Mutational analysis of a minibinder against a Vibrio cytochrome c domain-containing protein

The target is a cytochrome c domain-containing protein from Vibrio.

Target sequence: MNKITPILILATSLAYASISHATPLDSAKQNYQSLCSSCHGKLGHGDGIAANGLKETPSNIYQELNSWFETEAELIDVVLNGNEEMPAWGSVLDQQQVKEIFAYIEHINQDK

Starting minibinder sequence: EPPLRKPPAGVPFSAEEKAAKMSLSQRKRVFLRLYRAERRGQEMYPEDRSMLAYLRRFLRDRGLLEAVEAQ

The predicted pose of the binder on its target:
């Protein structure tokens, strides 16, 4: 009664492996919706419902991604390191995941 | 140090109009990049000089210029 069956552990591992097959765009959507959209809005325009509690309007991420005055590297640093009212996300997201979130934002703004 | 991006050809430029779409955080970032490019003697397009001048005045008028330049 002191043995854990190795079969149960193996089955759990297979279930986790199945979850990891989500596409980068699907994973980016989930991360954006759970972490970002309350402030930045459905389309990344800075018009999320939680913005009312902030001193400054959240940035329009789509505009920043497409501005000649910005680089993606600078915007990734802002997400990872945070600023003023925006949390630092670097403990939850890595650089590649932030890049994929930006690609998701670009994607969802092209279907208008 | 990468060179500044060439502005889109044939598009009218207004620093005020472009900056109005920016958050305060973005205005500070853009100012710093243009300010540092100017200090390094990098070639700057007229549009970049116009934006730098606008953002310098914007930050000065709000008492933020010295703090931002110290970064």
């Amino acid at each position: 009664m002191n043995k854990i069956t190795p079969i149960l552990i193996l089955a759990t591992s297979l279930a986790y492996a199945s979850i990891s097959h989500a596409t980068p765009l699907d994973s980016a959507k989930q991360n954006y919706q759970s972490l970002c959209s309350s402030c930045h809005g459905k389309l990344g325009h800075g018009d999320g419902i939680a913005a009312n509690g902030l001193k400054e309007t959240p940035s329009n991420i789509y505009q920043e991604l497409n501005s000649w005055f910005e680089t993606e590297a600078e915007l990734i640093d802002v997400v990872l390191n945070g600023n003023e009212e925006m949390p630092a996300w670097g403990s939850v997201l890595d650089q590649q995941q932030v890049k994929e979130i930006f690609a998701y934002i670009e994607h969802i703004n092209q279907d208008k | 140090e990468p060179p500044l991006r060439k502005p889109p050809a044939g598009v009218p430029f207004s620093a005020e109009e472009k900056a109005a779409k920016m958050s305060l955080s973005q205005r500070k970032r853009v100012f710093l990049r243009l300010y540092r490019a100017e200090r390094r003697g990098q070639e700057m397009y007229p549009e970049d000089r116009s934006m730098l001048a606008y953002l310098r005045r914007f930050l000065r008028d709000r008492g933020l210029l010295e703090a931002v330049e110290a970064q």

All structures and binding outcomes here are computational predictions, and none has been tested by experiment.

The double mutation R5K/K18Y is computed to be favorable relative to the starting design, which cannot be placed reliably on the target. In the variant, binder loop residue K5 hydrogen-bonds to the backbone of target S67 and lies against target W68. Y18, in binder helix 1, hydrogen-bonds to target S67 and meets the ring of target F69. Tyrosine plausibly suits this partly polar, partly aromatic site, but the comparison cannot divide the credit between the mutations. Both are carried forward as the baseline, the best design so far.

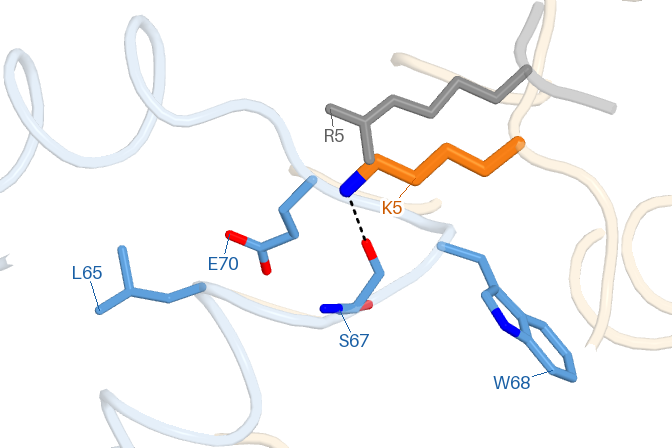
R5K is shown with the old side chain in gray, the new one in orange, and target L65, S67, W68 and E70 in blue. Each close-up shows one of several predicted models, with close polar atoms joined by dashes; some don't hold up in repeat predictions, and the text doesn't count them.

F13A/L24M underperforms the baseline in silico. Binder loop residue F13 rests on target W68 and F69, whereas alanine makes no lasting contact. In helix 2, M24 still touches target E56 but lacks the backbone hydrogen bond that L24 makes to it. Binder E47 also leaves target W68, and new contacts from binder V11, M22 and S23 do not compensate. Loss of the aromatic ring is a likely cause, although the two effects are not separated.

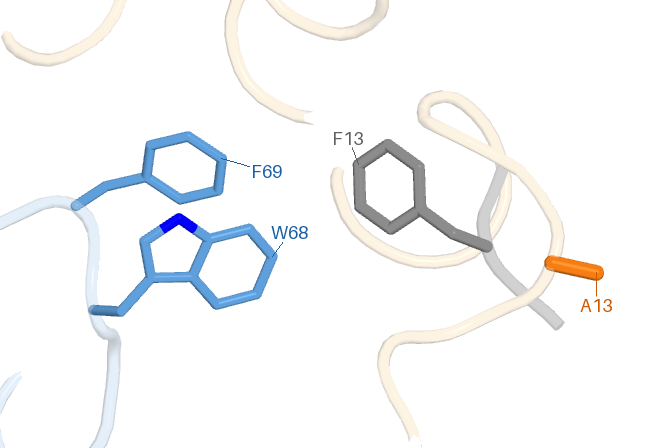
F13A is shown with target W68 and F69.

With R33L/D48Y, predicted affinity is lower. Binder R33 in helix 2 only grazes target F69, T71 and E74, and D48 in helix 3 only grazes F69, yet the variant has no dependable binding mode. Removing a positive charge near an acidic surface or adding a bulky ring could be responsible, but such light contacts do not settle the matter.

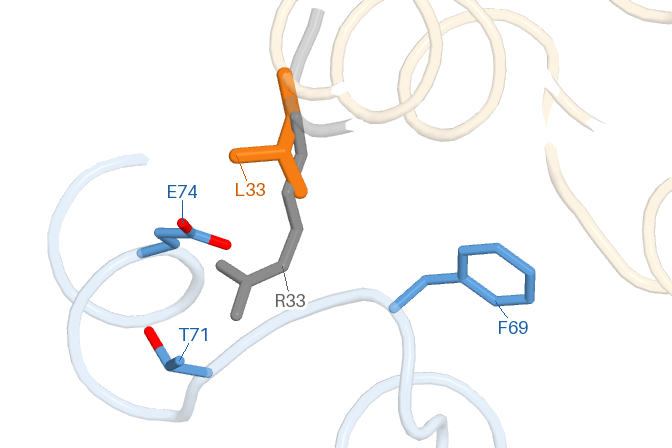
R33L appears alongside target F69, T71 and E74.

R29F, in helix 2, is predicted to be severely damaging. The arginine forms salt bridges with target E64 and E70 and leans on target V78, while the phenylalanine variant yields no well-defined complex. A neutral ring cannot pair with carboxylates, which suggests that this site depends on charge complementarity.

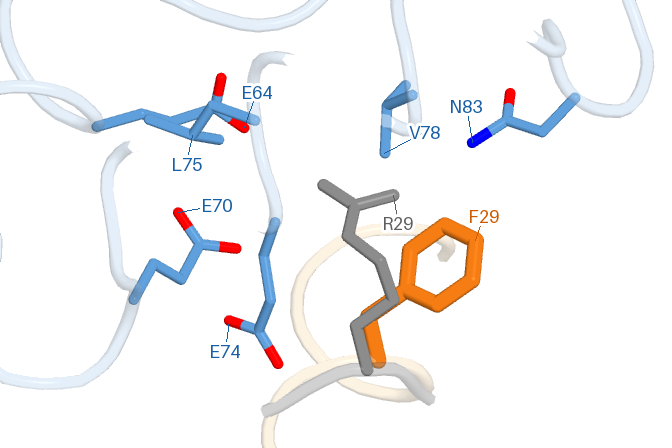
R29F is drawn among target E64, E70, E74, L75, V78 and N83.

Y18E is predicted to be tolerated, with no clear change, and the baseline keeps tyrosine. Glutamate gives up the hydrogen bond to target S67 and only brushes target F69, while binder M22 comes into contact with that ring. The methionine may offset the loss, and the tyrosine appears dispensable in this background.

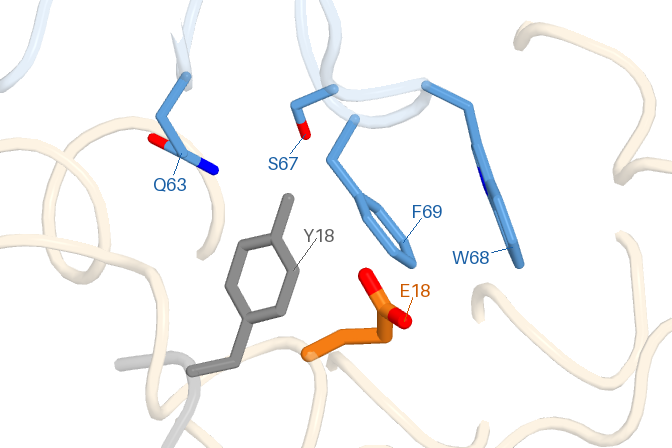
Y18E is shown with target Q63, S67, W68 and F69.

The F13S variant is less likely to bind, by the model. A small polar side chain replaces the loop phenylalanine that covers target W68 and F69, and the binder's placement becomes uncertain. Because this mutation is made alone, it supports the inference that the aromatic patch needs a large nonpolar partner here.

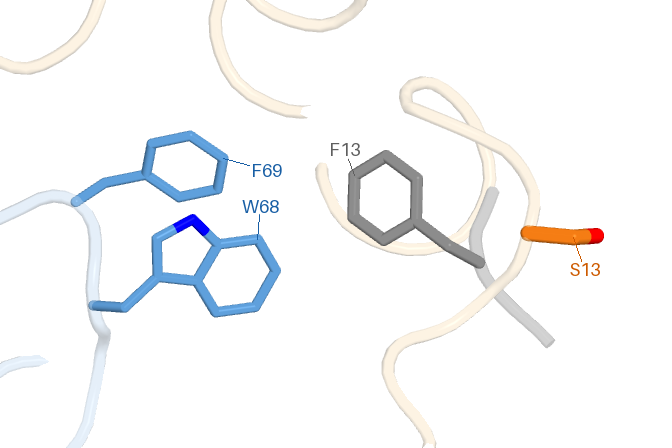
F13S appears beside target W68 and F69.

K21F, in helix 1, is computed to be unfavorable. Lysine and phenylalanine both lie against target Q63, and binder K5 adds a contact with target T71, so the contacts do not explain the decline.

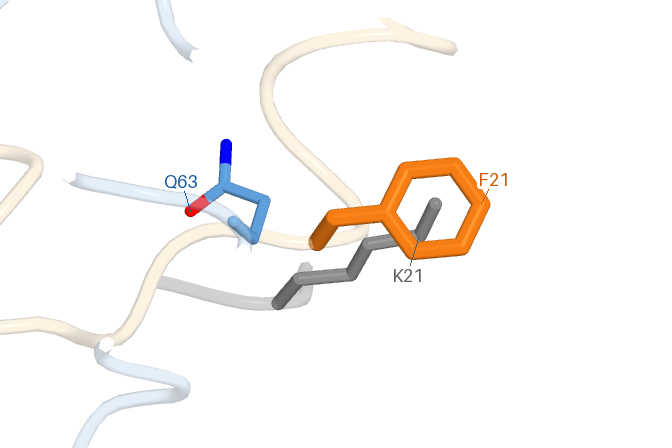
K21F is drawn with target Q63.

L24P lowers predicted affinity. Proline stays against target E56 but, having no amide hydrogen, cannot donate a backbone hydrogen bond, and the bond to E56 disappears. Binder S25 also loses its hydrogen bond to target N83, and binder K28 its salt bridge with target E84. These losses suggest that the start of helix 2 sits less well on the target.

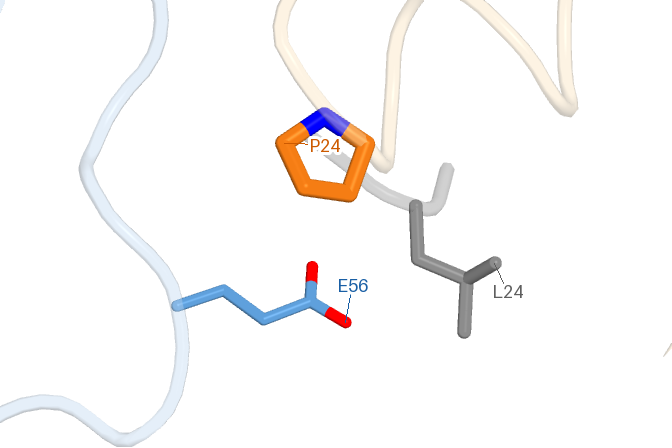
L24P is shown next to target E56.

S23A, in the loop before helix 2, outperforms the baseline in silico. Serine makes only marginal contact with target E56 and T57, whereas alanine settles against target S59. Binder Y18 gains a hydrogen bond to the backbone of target W68, although binder S25 loses its bond to target N83. A methyl group may fit this target loop better than a hydroxyl with no steady partner on the target. The baseline becomes R5K/K18Y/S23A.

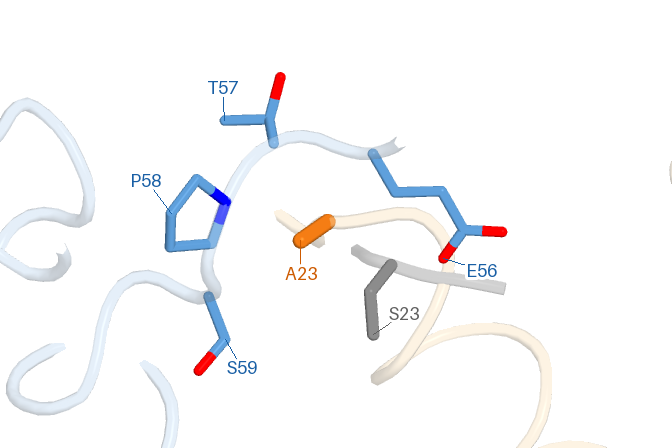
S23A appears with target E56, T57, P58 and S59.

Predicted affinity is essentially unchanged by L34V in helix 2, and the mutation is not retained. Leucine reaches target F69, but the shorter valine has no persistent contact. Binder V30 gains packing against target E70, while binder Y18 loses its hydrogen bond to target S67 and binder R33 its packing against target E74. The leucine's contact therefore seems to be secondary.

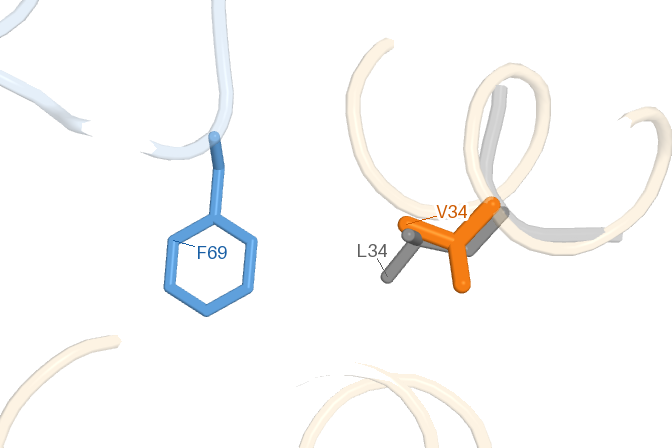
L34V is drawn with target F69.

D48Q, in helix 3, is predicted to be strongly advantageous. Aspartate scarcely reaches target F69, whereas glutamine lies against it. Elsewhere, binder V11 meets target W68, binder V30 meets target E70, and binder R29 hydrogen-bonds to target N83. The bond from binder Y18 to target S67 is lost, as is the contact of binder K21 with target Q63. The longer, neutral side chain probably helps by reaching the ring and by removing a negative charge near a glutamate-rich surface. D48Q joins the baseline.

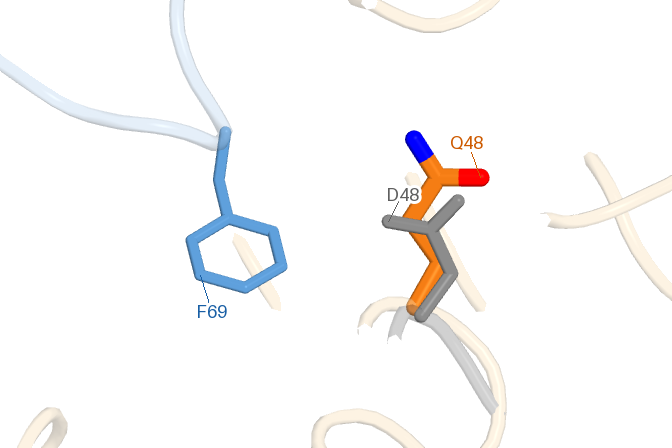
D48Q is shown beside target F69.

L52F is computed to be neutral and is not adopted. Neither side chain at this helix 3 position engages the target consistently. Binder Q26 loses its hydrogen bond to target E70 at no evident cost.

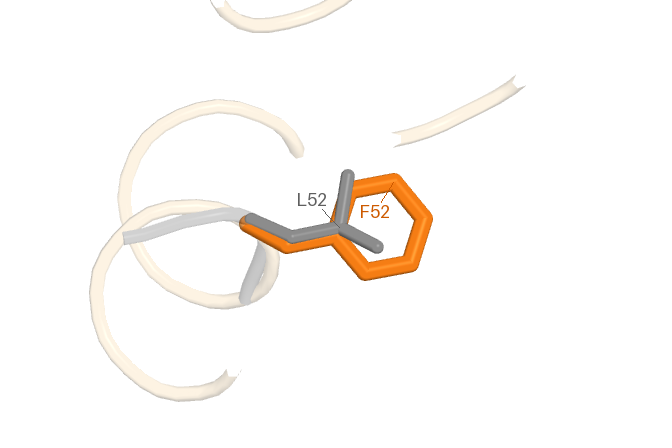
L52F is shown with no target residue close enough to be drawn.

The reversion K5R underperforms the baseline in silico. Both loop residues hydrogen-bond to the backbone of target S67 and E70 and contact target W68, and arginine also reaches target T71. However, binder V11 leaves target W68, and binder Q48 shifts from target F69 to W68 as binder M22 meets F69. The larger guanidinium group may unsettle the surrounding packing despite carrying the same charge.

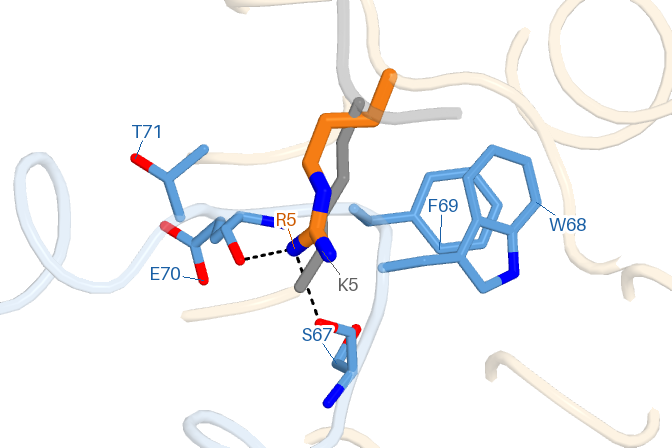
K5R is drawn among target S67, W68, F69, E70 and T71.

With P7E, the design is much less likely to bind, by the model. Glutamate touches target W68 as proline does, and binder L4 joins it there, but binder V11 loses that contact and binder K5 loses its hydrogen bond to the backbone of target S67. Proline's rigidity probably shapes the loop around the tryptophan, and an added negative charge may also be repelled by nearby target glutamates.

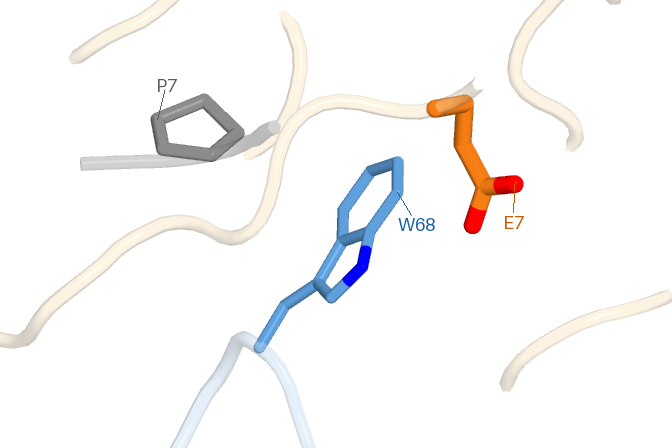
P7E is shown with target W68, with the old binder laid onto the new pose.

S50A is predicted to be tolerated without benefit, so the baseline stands. Neither serine nor alanine at this helix 3 position holds a contact with the target, consistent with the lack of effect.

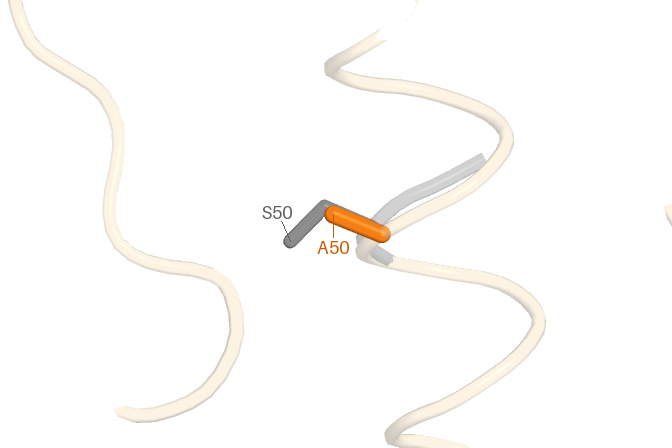
S50A appears with no target residue near enough to be drawn.

F13V is computed to be highly unfavorable. Valine keeps neither of the loop phenylalanine's contacts with target W68 and F69. Binder Q48 moves from target F69 to W68, and the arrival of binder M22 at F69 does not make up the loss. Together with the alanine and serine variants, this suggests that position 13 needs the size and reach of the ring as well as hydrophobicity.

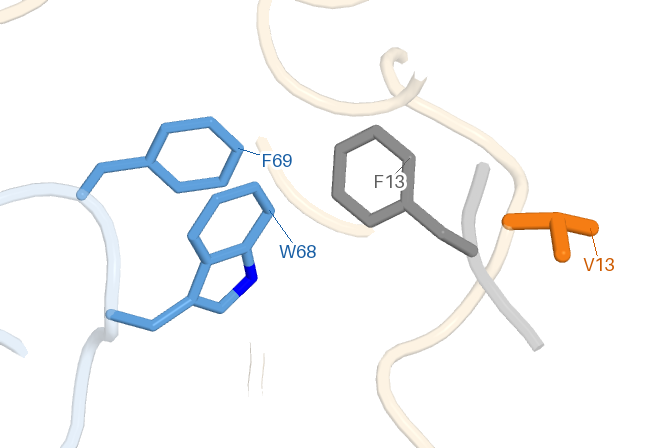
F13V is drawn beside target W68 and F69.

The best design overall is R5K/K18Y/S23A/D48Q, which has a confidently modelled interface and far outperforms the starting design in silico.

Final sequence: EPPLKKPPAGVPFSAEEYAAKMALSQRKRVFLRLYRAERRGQEMYPEQRSMLAYLRRFLRDRGLLEAVEAQ

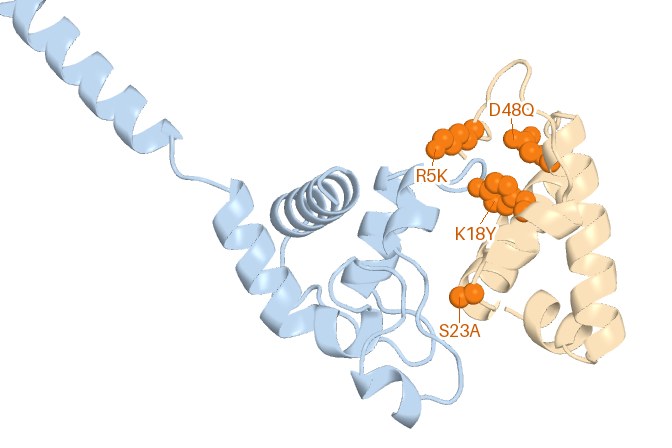
The whole final complex is shown with the target in pale blue, the binder in pale orange, and the side chains that differ from the start as orange spheres.

The predictions favor a binder that surrounds target W68 and F69 and pairs with the neighboring glutamates. In the binder's N-terminal loop, they favor phenylalanine at 13, proline at 7 and lysine over arginine at 5, with P8 and V11 adding to the cover of the tryptophan. Neutral glutamine is strongly preferred to aspartate at binder position 48, where it joins binder Y18, V30 and M51 around target F69. Alanine is preferred to serine at 23, against target S59.

On binder helix 2, the predictions favor positive charge, most clearly arginine at 29 facing target E64 and E70. Binder R33 also pairs with target E70 and E74, and binder K28 with target E84, although neither is mutated alone. The changes to avoid, by the model, are smaller side chains at 13, glutamate at 7, proline at 24, phenylalanine at 21 or 29, and the R33L/D48Y combination. Binder positions 18, 34, 50 and 52 each accept the single mutation tried there with little change in predicted affinity.